Q: A helical tyrosine stands out amid the many charged side chains at this site on NusB, a transcription antitermination protein from Pseudomonadota. The binder is an antibody Fv.

The target is: MANRHQARESVLETLYAWSSAQQDSGMIPELLASRLQHEERADQDESYLREAVYGITDHTDALDELIKTAVRGRSLRSVAQIEINVIRLAVWEMQNRLEIPYRVIINEALELTRDYAGEPPRGFINGVLDNLAKQLRPAEMKDKK

The starting design is: VH: QVQLQESGPGLVKPSETLSLTCTVSGFSSKNYPLHWVRQAPGKGLEWLGVISVNGFTDYNTPFTSRLTISVDTSKNQFSLKLSSVTAADTAVYYCARGRVSFPDHWGQGTLVTVSS VL: EIVLTQSPDFQSVTPKEKVTITCRASQSVNNILHWYQQKPDQSPKLLIKHAYTLQSGIPSRFSGSGSGTDFTLTINSLEAEDAATYYCQQGNSSPWTFGQGTKLEIK

This is the structural model for those sequences.
């Protein structure tokens, strides 16, 4: 069974490096190859890694327009690059991986946030993603327990 | 290959500032949380602090007023400054990368002696 | 701050034996407990993360278990190269803390 969590880590690292390179998509093949060859992640879901990286970077503007609707009172430019890329990954999963429950998507995003950025941004990330889940997964939200 | 190497003066006088640099290769310093840990001669490990990828710092309680951890991503380096040192600050200092909750790759360490 | 107490402080062991080292936390650290090996004159090396997850490149004779306050590192068939000091470390509540260490020597 392929490791999805490790693949999410690799996606985030690729996106963050890409963002730090001025969103130069010409860098993506090299950045992605580095994560595919990660010795400590040999069991990661490589199909997911490729699909997510290209799916997110090819459609960043559309993802960011959705994110803007949930980031009240702030410009997206004021959000740290690691945080925006965690949100982009989560939103992409909400749109494109319907088999993954939205609560799982949010929990994985919060774990990534803690691992890379620490505790302070987790409340912000949670609030943004809960808002977006209402927009992107309305049927699932109606089944709240 | 992932490598971290500490550098700086091996001898620091009491009351002065200890300043160390960690030069990294095989990874970008901006992509990982970065730690400093020290070990007094013959003693155990003591965590000093971490800086996260978005610049959040967290320092061990005794060091909150004396310690600064910073990153220079253009040079692929990060640093430690510890002010007002005493003989109790004599230790091997390690830099490391990892996740916020743990270091996973460590430098070789550098001994810093605080002495008159 | 969370105090980690290891047992034993020191153990002299024979190759091929099973070795167990314990780490007790003063309050729950969930599974955010990690194990390191430090050989003489070397830097620490991560063995196990999150209580039981083996770091890449670490031999399978090493294993970890536990959650909450009680944790165990096991070496199932000790090899001579395993002579070292072992530390547990928690990352659940700042500040991060290490146990006092357990020194293993070969008889």

How are its variants judged?

A: Structures and effects on binding are all computed, not measured. Numbering is sequential along each chain, and residues without a VH or VL label belong to the target.

Q: What is the effect of VL isoleucine 32 to tyrosine on binding?

A: The starting design has no reliable pose, so the isoleucine's contacts are unknown. The predicted effect is negative. The variant cannot be placed either, which leaves the drop unexplained and the start as the running best.

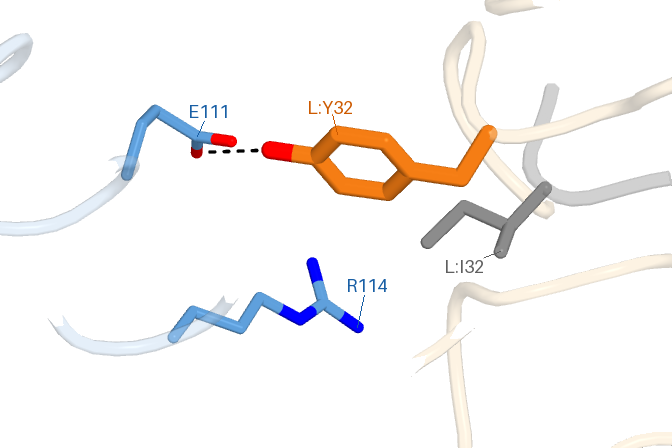
VL isoleucine 32 to tyrosine near Glu111 and Arg114, with the old side chain gray, the new one orange and target residues blue. Dashes in these pictures mark polar contacts in a single prediction; the text counts only contacts that most of the models share.

Q: Consider VH arginine 99 to lysine in CDR-H3, also without known contacts. Does it raise, lower or preserve binding?

A: It raises predicted binding greatly, and this design becomes the running best. A pose emerges in which the lysine forms salt bridges with Glu9 and Glu13, rests against Asp115 and hydrogen-bonds to Tyr116, despite the nearby positive charge of Arg41. Both side chains are positive, so arginine's bulkier tip probably fits this acidic spot poorly.

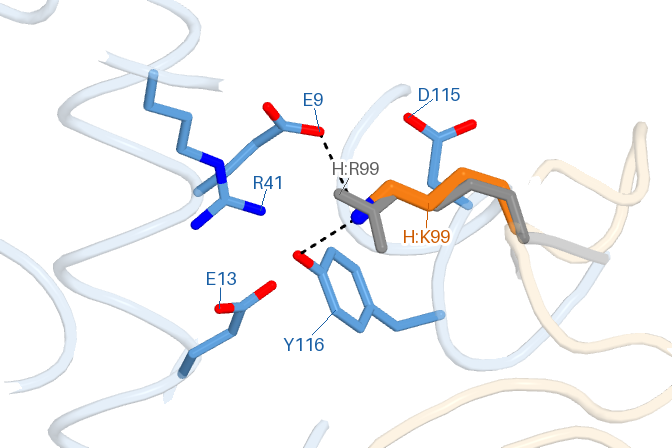
VH arginine 99 to lysine, with Glu9, Glu13, Arg41, Asp115 and Tyr116.

Q: Gain, loss or no change from VH proline 33 to arginine?

A: This CDR-H1 proline lies against Tyr116. A large loss is predicted, with no dependable pose. A long, charged side chain may not fit where the compact ring sits.

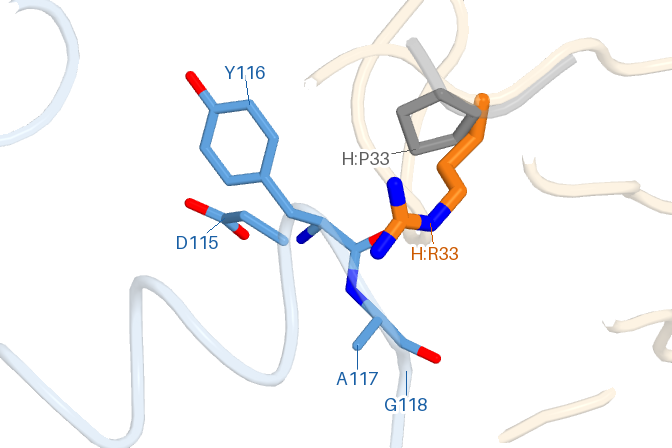
VH proline 33 to arginine, overlaid on the earlier pose beside Asp115 through Gly118.

Q: Do VH serine 52 to arginine and VL isoleucine 32 to leucine make a better or a worse binder?

A: The serine, in CDR-H2, touches Ala117 and hydrogen-bonds to its backbone, while the CDR-L1 isoleucine grazes Arg114. The prediction is a far worse binder that cannot be placed reliably. Crowding by the arginine is plausible, though neither substitution is isolated.

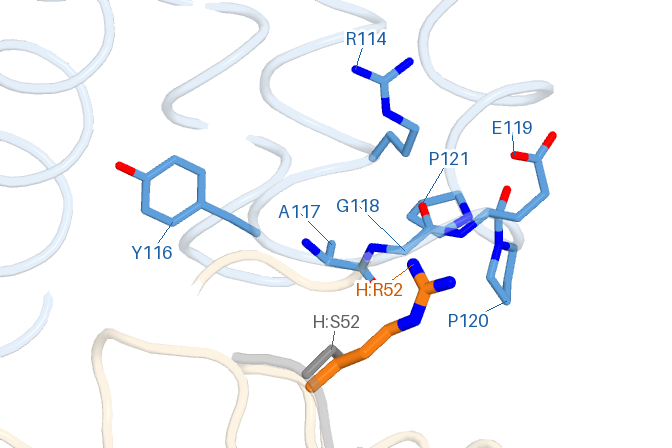
VH serine 52 to arginine, overlaid on the earlier pose near Tyr116, Ala117 and Gly118.

Q: What is the effect of VH asparagine 31 to leucine together with VL isoleucine 32 to tyrosine?

A: The CDR-H1 asparagine contacts Tyr16, and the isoleucine only brushes Arg114. The predicted effect is strongly positive, and both substitutions join the running best. The leucine lies against Glu13 and Tyr16, while the tyrosine hydrogen-bonds to Glu111 and leans on Arg114. VH Val53 lets go of Tyr16, and VH Asn54 of Ala117. The tyrosine's reach may pay off only once the Fv has a settled pose, but the leucine could equally account for the gain.

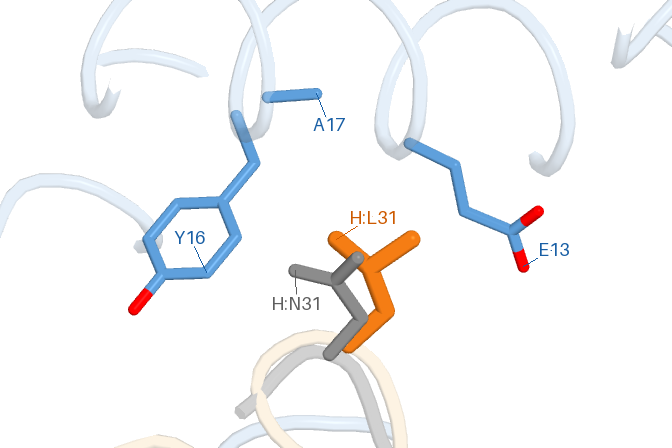
VH asparagine 31 to leucine, with Glu13, Tyr16 and Ala17.

Q: Does VH lysine 99 to serine raise, lower or preserve binding?

A: The lysine now engages Glu9, Asp115 and Tyr116. Predicted binding falls sharply. The serine just reaches Ala117, and the pose shifts, costing contacts elsewhere with Glu13, Pro120 and the Ala117 backbone. Serine seems too small to fill the space beside Asp115.

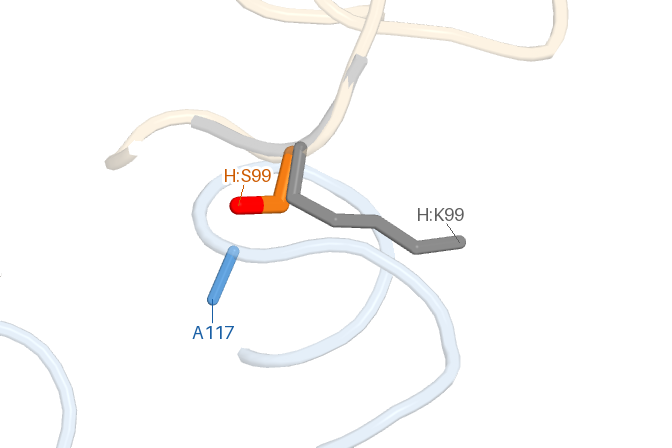
VH lysine 99 to serine near Ala117, with the old binder overlaid on the new pose.

Q: Gain, loss or no change from VH proline 33 to leucine plus VL tyrosine 32 to glutamate?

A: The proline meets Tyr116, and the tyrosine meets Glu111 and Arg114. The computed result is a large loss, without a trustworthy pose. Glutamate may repel Glu111, leucine may crowd Tyr116, or both.

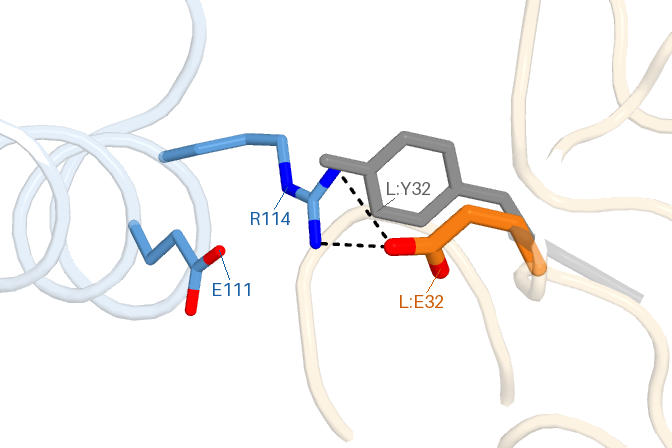
VL tyrosine 32 to glutamate, with Glu111 and Arg114.

Q: Is the binder better or worse with VH serine 52 to tyrosine and VH valine 53 to phenylalanine?

A: The serine holds Ala117, while the valine nestles against Ile82 and Tyr116 and shares a backbone hydrogen bond with the latter. It is predicted to be far worse, and no clear pose remains. Two aromatic rings probably take too much room for such a close backbone approach.

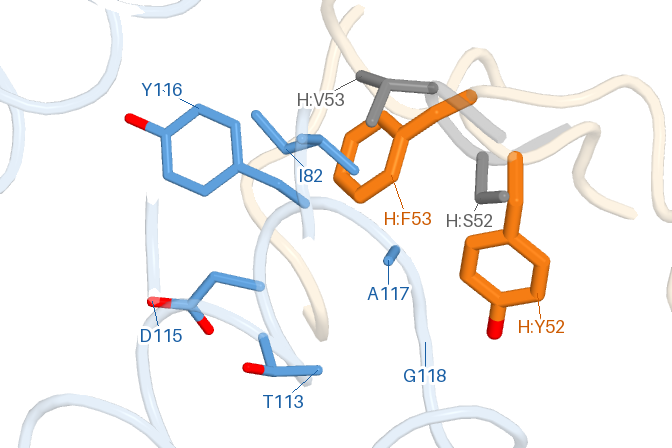
VH serine 52 to tyrosine and VH valine 53 to phenylalanine, overlaid on the earlier pose near Ile82, Tyr116 and Ala117.

Q: What is the effect of VL serine 56 to glycine?

A: This CDR-L2 serine rests on Glu40. The predicted effect is neutral, and the running best keeps serine. Glycine hardly reaches Glu40, but VL Gln55 gains a hydrogen bond to it, which may compensate. VH Leu31 also trades Glu13 for Ala17, while VH Tyr32 picks up Glu13.

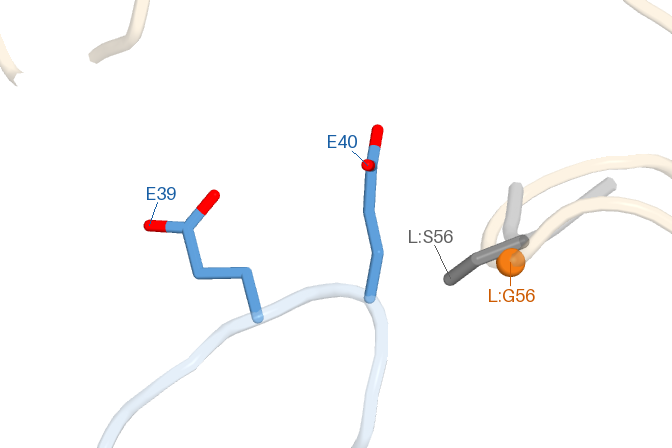
VL serine 56 to glycine, with Glu39 and Glu40.

Q: Consider VH proline 33 to phenylalanine with VH valine 100 to histidine. Does binding rise, fall or hold?

A: The proline touches Tyr116. The CDR-H3 valine lies against Asp115 and Gly118, bonding backbone to backbone with Asp115. Modelled binding falls steeply, and the pose becomes uncertain. Either larger ring could push the loops off the target.

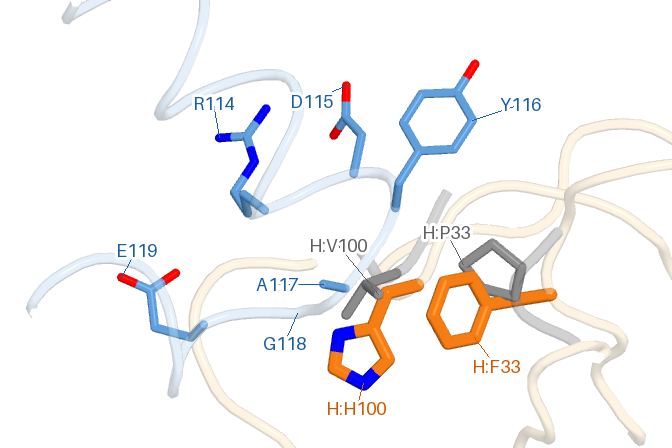
VH proline 33 to phenylalanine and VH valine 100 to histidine, with Arg114 through Glu119.

Q: Gain, loss or no change from VH serine 52 to asparagine and VH asparagine 54 to leucine?

A: The original residues hydrogen-bond to the Ala117 backbone and to Glu83, respectively. A loss is predicted. In a different pose, VH Asn52 bonds to the Tyr116 backbone, and VH Leu54 contacts Glu13, Tyr16, Ile82 and Tyr116. The new packing apparently fails to make up for the original polar arrangement.

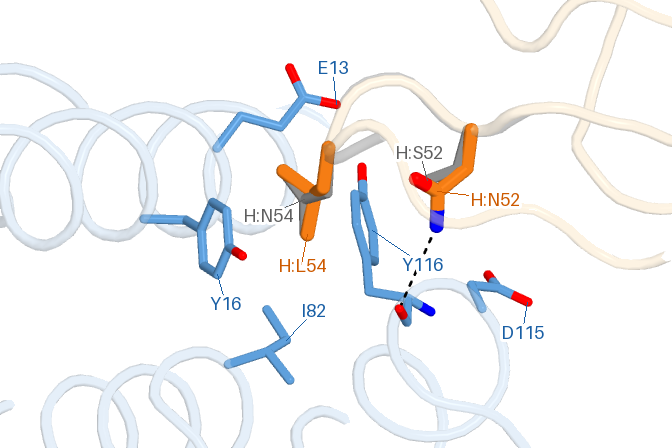
VH serine 52 to asparagine and VH asparagine 54 to leucine near Tyr16, Ile82 and Tyr116, with the old binder overlaid on the new pose.

Q: Do VH lysine 99 to glycine and VL tyrosine 32 to phenylalanine give a better or a worse binder?

A: The lysine works with Glu9, Asp115 and Tyr116, the tyrosine with Glu111 and Arg114. A far worse binder is expected, with no settled pose. Glycine has no side chain to pack, and phenylalanine lacks the hydroxyl for Glu111, so both may contribute.

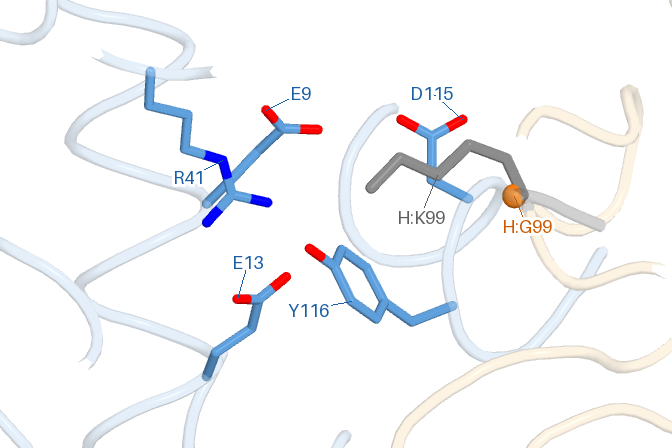
VH lysine 99 to glycine, overlaid on the earlier pose near Glu9, Asp115 and Tyr116.

Q: What is the effect of VH asparagine 54 to methionine alone?

A: The asparagine hydrogen-bonds to Glu83. The predicted effect is strongly negative, and the Fv has no reliable placement. Methionine is longer and its side chain cannot donate that bond, suggesting this position needs a short polar residue.

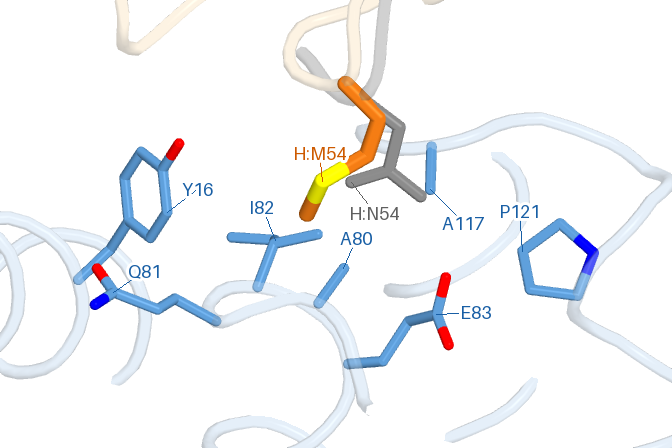
VH asparagine 54 to methionine, overlaid on the earlier pose near Ile82, Glu83 and Ala117.

Q: Do VH valine 53 to leucine and VH lysine 99 to threonine raise, lower or preserve binding?

A: The valine contacts Ile82 and Tyr116, and the lysine Glu9, Asp115 and Tyr116. Predicted binding is preserved, and the running best stands. Leucine keeps the valine's contacts, reaches Tyr16 and hydrogen-bonds to it through its own backbone. Threonine retains only the packing against Asp115, while VH Arg97 gains a salt bridge with Glu40. Gains may offset losses, or threonine may fill the space adequately.

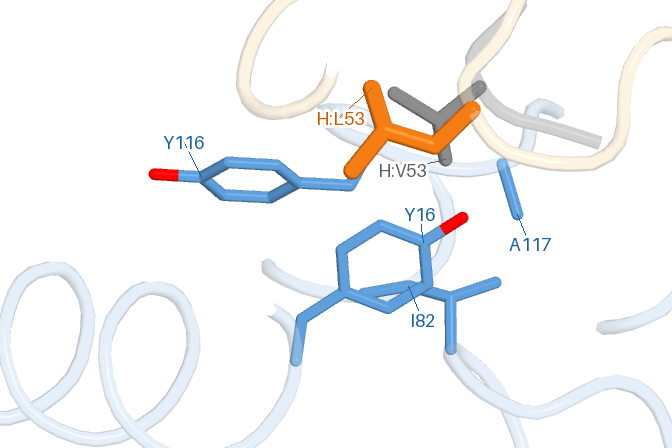
VH valine 53 to leucine, with Tyr16, Ile82, Tyr116 and Ala117.

Q: Gain, loss or no change from VH valine 53 to leucine with VH phenylalanine 56 to asparagine?

A: The valine again sits on Ile82 and Tyr116, and the CDR-H2 phenylalanine on Pro120. A gain is predicted, making this the running best. Leucine adds the same Tyr16 contacts, while the asparagine finds no lasting partner. VH Tyr32 gains His38, VH Asn54 gains Ala117 and VH Arg97 pairs with Glu40, though VH Leu31 leaves Tyr16 and VH Pro33 leaves Tyr116. Leucine's extra reach is a plausible cause, but the two substitutions cannot be separated.

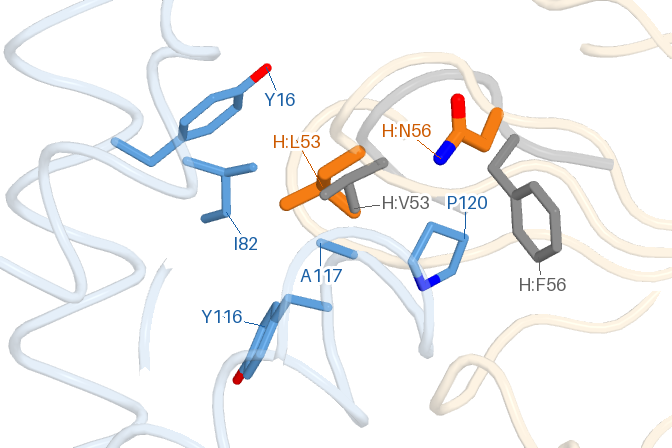
VH valine 53 to leucine and VH phenylalanine 56 to asparagine, with Tyr16, Ile82, Tyr116 and Pro120.

Q: Which design ranks best overall?

A: That last one, which has a confidently modelled interface and ranks far above the start. It carries VH Leu31, Leu53, Asn56 and Lys99, plus VL Tyr32.

Its sequence is: VH: QVQLQESGPGLVKPSETLSLTCTVSGFSSKLYPLHWVRQAPGKGLEWLGVISLNGNTDYNTPFTSRLTISVDTSKNQFSLKLSSVTAADTAVYYCARGKVSFPDHWGQGTLVTVSS VL: EIVLTQSPDFQSVTPKEKVTITCRASQSVNNYLHWYQQKPDQSPKLLIKHAYTLQSGIPSRFSGSGSGTDFTLTINSLEAEDAATYYCQQGNSSPWTFGQGTKLEIK

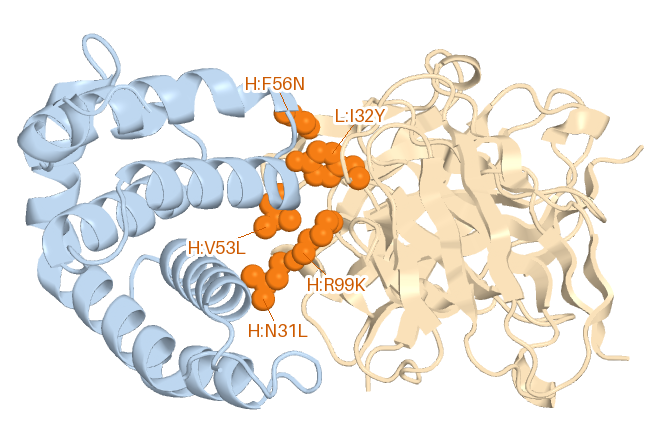
The whole final complex, with the target pale blue, the binder pale orange and side chains that differ from the start as orange spheres.

Q: What does this target want from a binder?

A: The predictions favor a close grip on Asp115 through Gly118, using a small polar residue at VH 52 and aliphatic ones at VH 53 and VH 100, all bonding to the target's backbone. Around that core, they favor partners for the acidic residues: VH Lys99 for Glu9, VH Asn54 for Glu83, VH Arg97 for Glu40 and VL Tyr32 for Glu111, with VH Leu31 resting against Glu13.

They disfavor arginine or very small residues at VH 99, bulky replacements for VH Pro33 and hydrophobic residues at VH 54. On the evidence of paired substitutions only, they also argue against enlarging VH 52, placing rings at VH 53 or VH 100, and putting a negative charge at VL 32.